The surface this nanobody covers on the Listeria acyl carrier protein is mostly helical, a patch of nonpolar side chains bordered by acidic residues and lysines.

Target: MDNLKGQQVFLTLKEFIVDIIGEDVAEFIEIAPSSRFVQDLEMDSIQIVVFAEKVKKEYDMSTKFVGWISKKSMRKIMNMTVGDVVEFIVHKQ

Starting binder: QVQLQESGGGLVQPGGSLRLSCAASGSIFSINPMGWYRQDPGKGRELVALITTSGLMLYAGSVKGRFTISRDNAKNTVYLEMSSLKPEDTAVYYCNAVFIGKGGGRREFWGQGTQVTVSS

Predicted starting complex, target first:
Amino acid sequence: MDNLKGQQVFLTLKEFIVDIIGEDVAEFIEIAPSSRFVQDLEMDSIQIVVFAEKVKKEYDMSTKFVGWISKKSMRKIMNMTVGDVVEFIVHKQ
Amino acid sequence: QVQLQESGGGLVQPGGSLRLSCAASGSIFSINPMGWYRQDPGKGRELVALITTSGLMLYAGSVKGRFTISRDNAKNTVYLEMSSLKPEDTAVYYCNAVFIGKGGGRREFWGQGTQVTVSS
């Protein structure tokens, strides 16, 4: 996979995030591949689960995405970035 | 306007099992996810488990492997199967449903709670 596919996936994930946190909030924060869901985007468990469901529905990643997330320690989830999810999606298509 | 009705709580011995139910009614079209929280007296509510309409699940570490959340979309009912219960699972359990609207608006709906007591 090259940068074009990753860029397209990123833009889709950004749209999901904006839908979840709202355009008003999104205007005042940076949403970039380096952005961490918890520490930078301040998403809570409910918002992260809604995001994960949008990813699952869009990319048909049944148990693969959930399995990948469930293997991570809480510390690693706290540091997970949007780019980490982009890389997972690109490498599993 | 969403109403949540829990049932299934009670007194059980350590190692025992219980099944909680939460039926949702009202304007439930946009509700996602649903789940369970629990609360000891004088403390904040702690997440137990969440489930989405497509079946994606998230568990608190303290209950993972012992509790199972499930959802019957036709009945708009969420279940929590609790096994290998411990005294520290004693709490009031609250059903929760969330609506996140366009623009990021967020509304949460809560049941009245059902008491679970794990004691000899």

All structures and binding effects here are computed, not measured. Numbering runs sequentially along each chain, without an antibody scheme. Each step alters the incumbent, the best design so far.

## Step 1: T53S

Binder T53, in CDR2, hydrogen-bonds to target E53. Should T53S bind better or worse than the starting design?

Result: Neither; predicted binding is about the same, and T53 stays. Serine keeps the bond, suggesting that threonine's methyl group adds little.

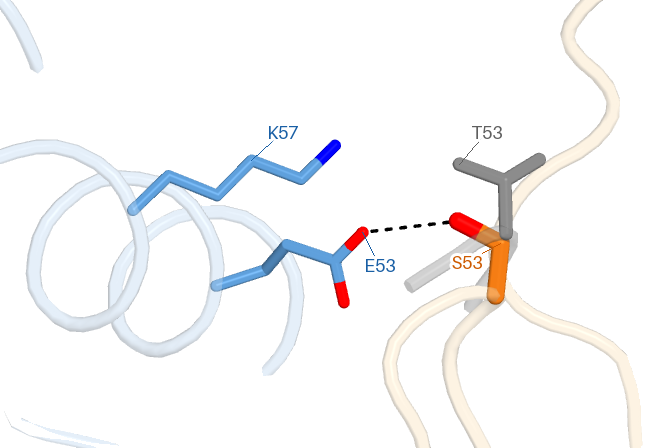
T53S, with the old side chain gray, the new one orange, and target E53 and K57 blue. The close-ups each come from a single predicted structure, whose polar contacts are dashed; the description keeps to bonds found in a majority of the models.

## Step 2: G103K

In CDR3, binder G103 grazes target D19, G22 and E23. True or false: G103K would outperform the incumbent?

Result: False; a tie is predicted, and G103 stays. Lysine only brushes G22, forming no salt bridge with the nearby acids.

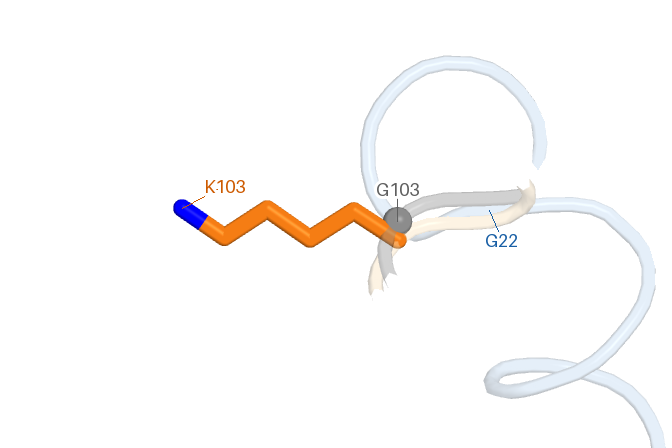
G103K beside target G22.

## Step 3: T52P

Binder T52, in CDR2, rests against target E53 and hydrogen-bonds to it. Is T52P a poorer binder?

Result: Yes, it is predicted to be far poorer, with no reliable binding pose. Proline removes the hydroxyl and restricts the backbone, and either could be responsible.

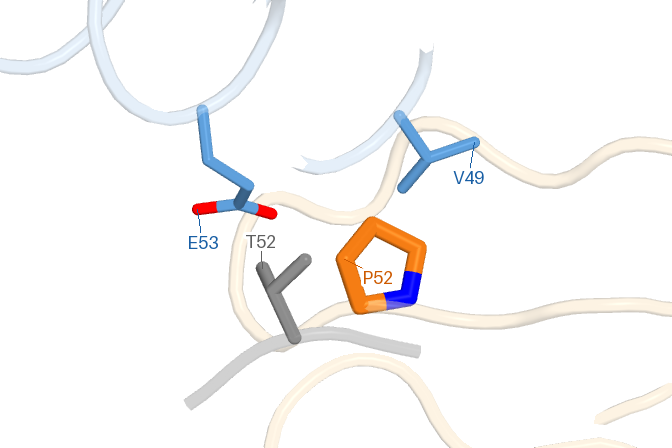
T52P near target V49 and E53.

## Step 4: N32D and T52S

Binder N32, in CDR1, hydrogen-bonds to target E53, as does binder T52. Gain, loss or no change from N32D with T52S?

Result: A predicted gain, and both carry forward. S52 keeps its bond, while D32 puts a negative charge near E53, which is normally unfavorable. The contacts do not explain the gain, and neither substitution can be credited alone.

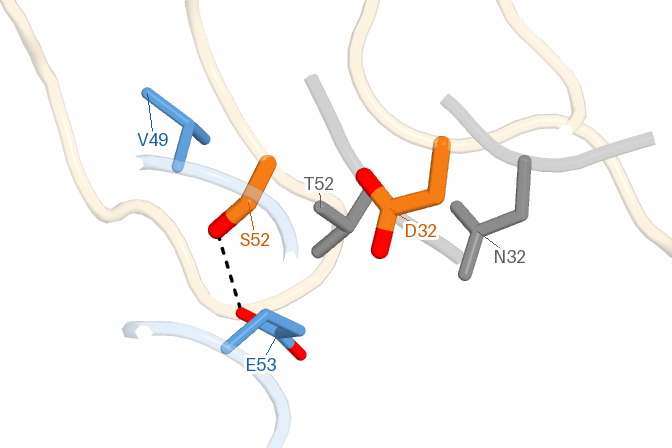
T52S and N32D near target V49 and E53.

## Step 5: S54N and G104P

Binder S54, in CDR2, hydrogen-bonds to target E53 and touches K56. In CDR3, G104 bonds backbone to backbone with target D19. Should S54N with G104P count as a gain-of-binding variant?

Result: No; predicted binding falls sharply, leaving no dependable pose. Asparagine may crowd its site, or proline, lacking a backbone NH, may disrupt the D19 bond.

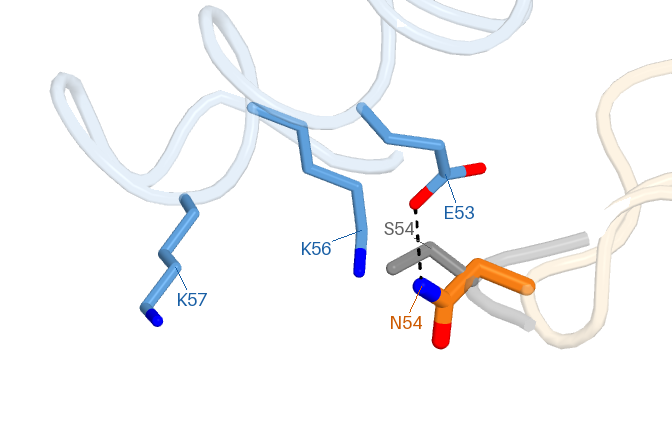
S54N near target E53, K56 and K57.

## Step 6: S52E

Binder S52 hydrogen-bonds to target E53. Would S52E bind better or worse than the incumbent?

Result: Far worse, by prediction, with no convincing pose. Glutamate probably crowds the site and repels E53.

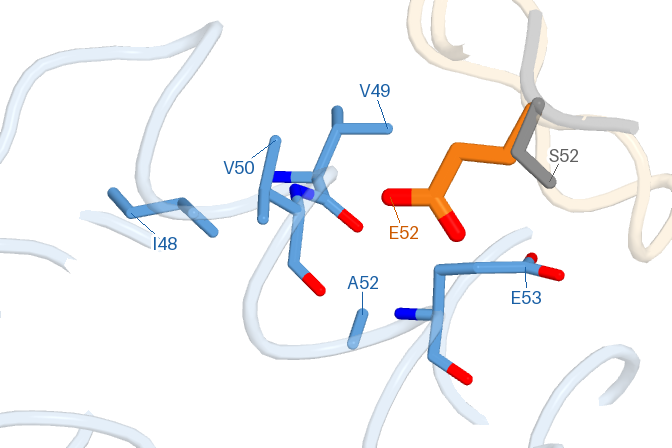
S52E laid onto the earlier design's pose, near target V49, A52 and E53.

## Step 7: S52R

S52R replaces the same binder serine, bonded to target E53, with a positive side chain. True or false: it would outperform the incumbent?

Result: False; it is predicted to underperform badly and cannot be placed reliably. Since both charges fare poorly, size is the likely limit.

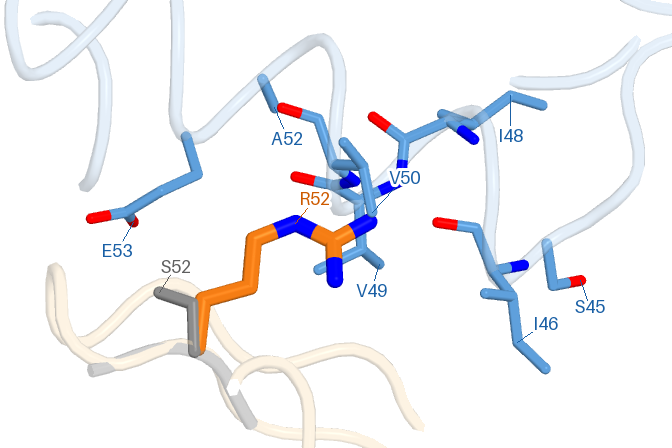
S52R laid onto the earlier design's pose, near target I46, V49 and E53.

## Step 8: S54Y

Binder S54 bonds to target E53 and lies against K56. Is S54Y a poorer binder?

Result: Yes, predicted binding is poorer. Tyrosine lies against target E53, K56 and K57 but loses the hydrogen bond, apparently a poor trade on this charged surface.

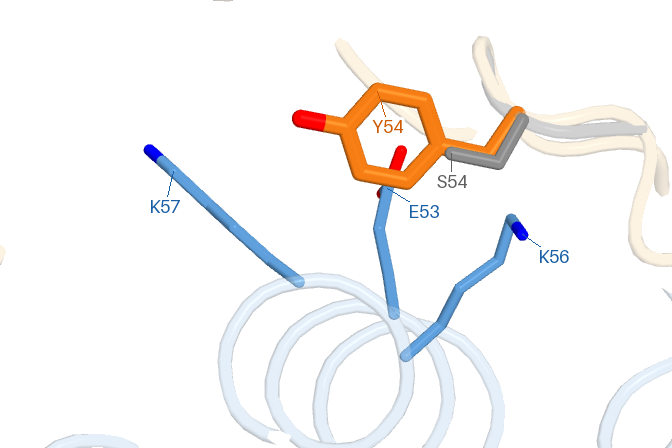
S54Y beside target E53, K56 and K57.

## Step 9: S52D and G55L

In CDR2, binder S52 bonds to target E53, and G55 skims target V66. Gain, loss or no change from S52D with G55L?

Result: A large predicted loss, with no trustworthy pose. Aspartate may repel E53, or leucine may strain a turn suited to glycine; the effects cannot be separated.

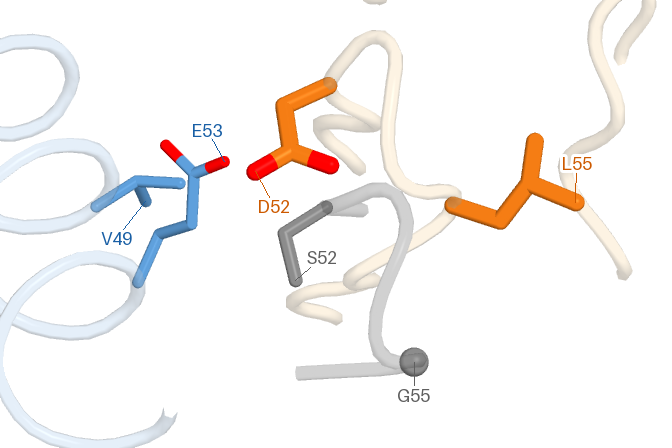
S52D and G55L with target V49 and E53.

## Step 10: L58G

Binder L58, in CDR2, sits against target S45 and V49. Should L58G be considered a gain-of-binding variant?

Result: No; it loses heavily in predicted binding, and its placement is uncertain. Removing the side chain probably leaves a gap over nonpolar surface and loosens the backbone.

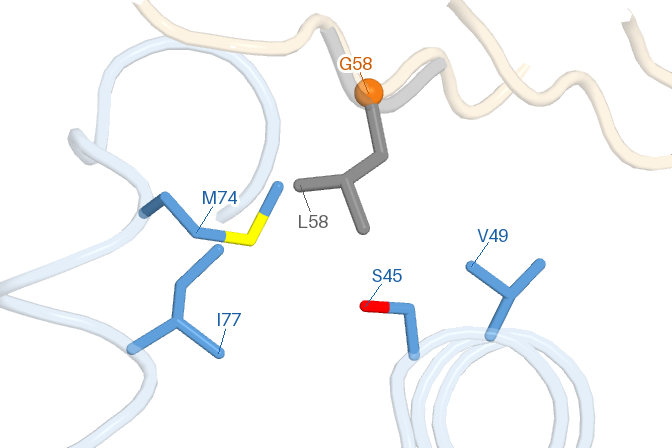
L58G laid onto the earlier design's pose, near target S45, V49, M74 and I77.

## Step 11: L56V

Binder L56, in CDR2, contacts target A52. If you ordered L56V, should you expect better or worse binding?

Result: Better; predicted binding improves, and V56 joins the incumbent. Valine still touches A52, and binder S54 gains a backbone hydrogen bond to target E53. The shorter side chain may let the loop settle closer.

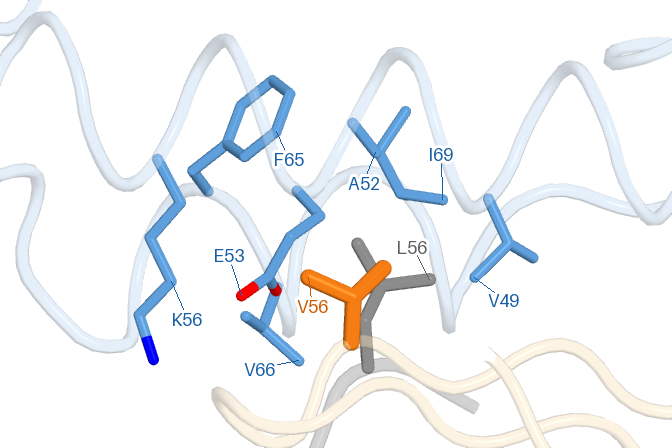
L56V near target V49, A52, E53 and V66.

## Step 12: S54G

Binder S54 now bonds to target E53 through both backbone and side chain, and touches K56. True or false: S54G would outperform the incumbent?

Result: True, as modelled, and G54 is kept. Only its backbone bond remains, but binder V56 now also reaches target V49. Glycine's small size and flexibility may improve the loop's fit.

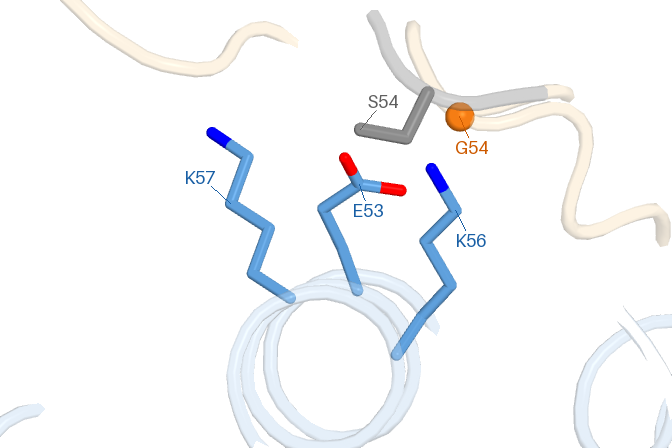
S54G beside target E53, K56 and K57.

## Step 13: L58V and R106M

Binder L58 contacts target S45, V49 and M74. In CDR3, R106 forms a salt bridge with target D44 and leans on I46. Is L58V with R106M a poorer binder?

Result: Yes, far poorer by prediction, with no credible pose. Valine may be too short to fill leucine's place, and methionine cannot form the salt bridge, but neither effect is isolated.

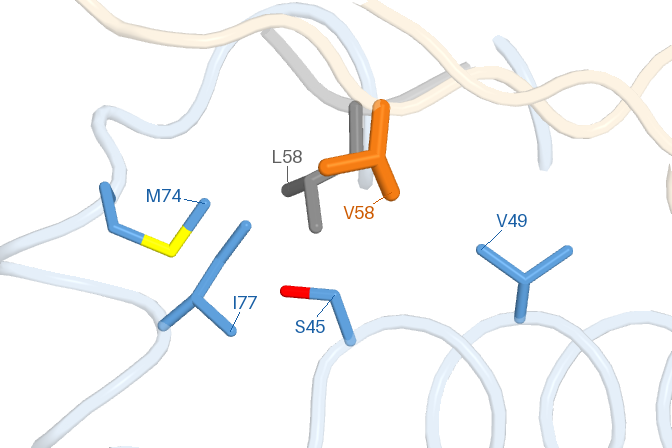
L58V near target S45, V49, M74 and I77.

## Step 14: F99D and R106Y

Binder F99, in CDR3, has no consistent target contact, while R106 meets target D44 and I46. Gain, loss or no change from F99D with R106Y?

Result: A large computed loss. Y106 trades those contacts for target Q47, and D99 finds no steady partner. Phenylalanine may support the loop's own shape, though this pair cannot establish that.

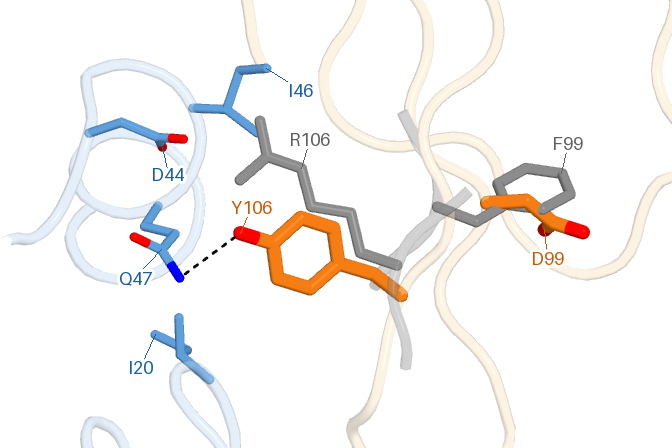
R106Y and F99D with target D44, I46 and Q47.

## Step 15: I100L and E108Q

In CDR3, binder I100 rests on target V50, and E108 grazes target I46. Does I100L with E108Q qualify as a gain-of-binding variant?

Result: No; the predicted effect is neutral, and neither is kept. Both contacts persist, as might be expected of similarly sized replacements.

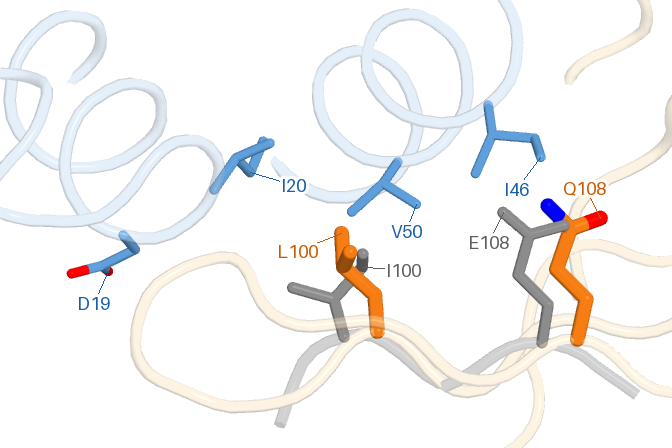
I100L and E108Q near target I20, I46 and V50.

## Step 16: R106Y and E108Q

Binder R106 pairs with target D44 and touches I46, which binder E108 only brushes. Would R106Y with E108Q bind better or worse?

Result: Neither; predicted binding is about the same, and the incumbent stands. Y106 contacts target Q47, Q108 settles against I46, and binder V56 loses target V49. The salt bridge therefore seems dispensable here, although the new contacts may be compensating.

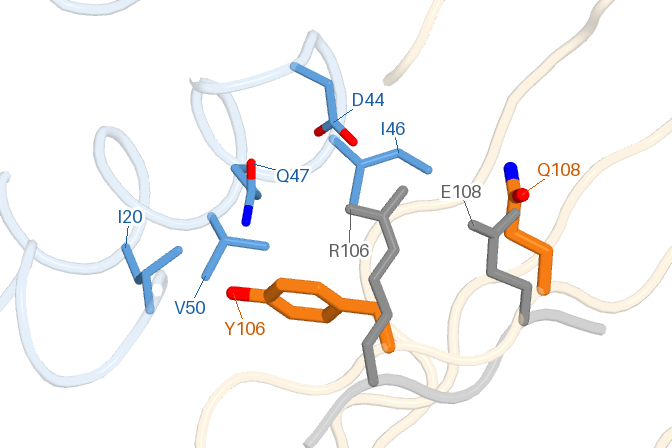
R106Y and E108Q near target D44, I46 and Q47.

## Step 17: M57T and R106Y

Binder M57, in CDR2, touches target S70 and makes a backbone hydrogen bond to it; R106 meets target D44 and I46. True or false: M57T with R106Y would outperform the incumbent?

Result: False; it is predicted to fall far short. The pose changes, with T57 grazing target I46 and Y106 against target I69. Because R106Y is tolerated in step 16, suspicion falls on M57T or the combination.

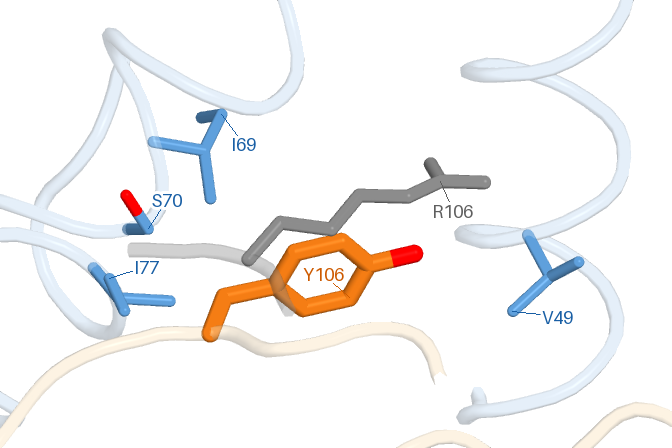
R106Y with the old binder laid onto the new pose, near target V49, I69, S70 and I77.

## The resulting design

The best design carries N32D, T52S, S54G and L56V. It is predicted to bind far better than the start, through a confidently modelled interface.

Final binder: QVQLQESGGGLVQPGGSLRLSCAASGSIFSIDPMGWYRQDPGKGRELVALISTGGVMLYAGSVKGRFTISRDNAKNTVYLEMSSLKPEDTAVYYCNAVFIGKGGGRREFWGQGTQVTVSS

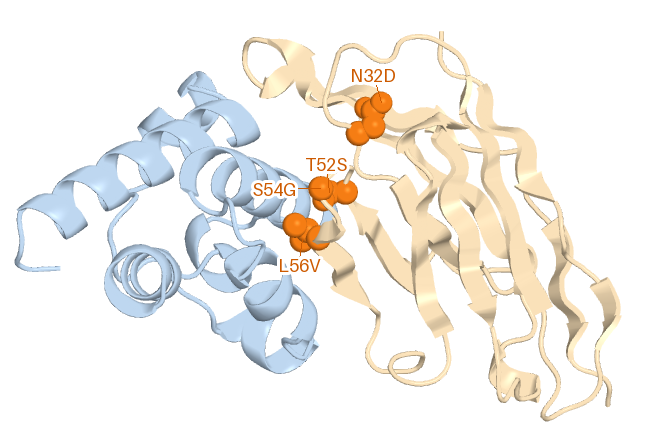
The final complex, with the target pale blue, the binder pale orange, and side chains that differ from the start as orange spheres.

The predictions favor a compact CDR2 around target E53, with hydrogen bonds from serine at binder position 52, threonine or serine at 53, and the backbone of glycine at 54. Beside these, they favor nonpolar cover: a short valine at 56 against target V49 and A52, and leucine at 58 against target S45, V49 and M74. Binder P33, L50, V98 and I100 extend that cover across target I46, V49 and V50.

At the edges, binder M57 holds target S70, framework K64 bonds to the backbone of target K71 and K72, and binder R106 pairs with target D44, though that pairing can be replaced in one context.

The predictions argue against proline or long, charged side chains at 52, tyrosine at 54, and glycine at 58. Substitutions at 55, 57, 99 and 104 also deserve caution, although their losses appear only in pairs.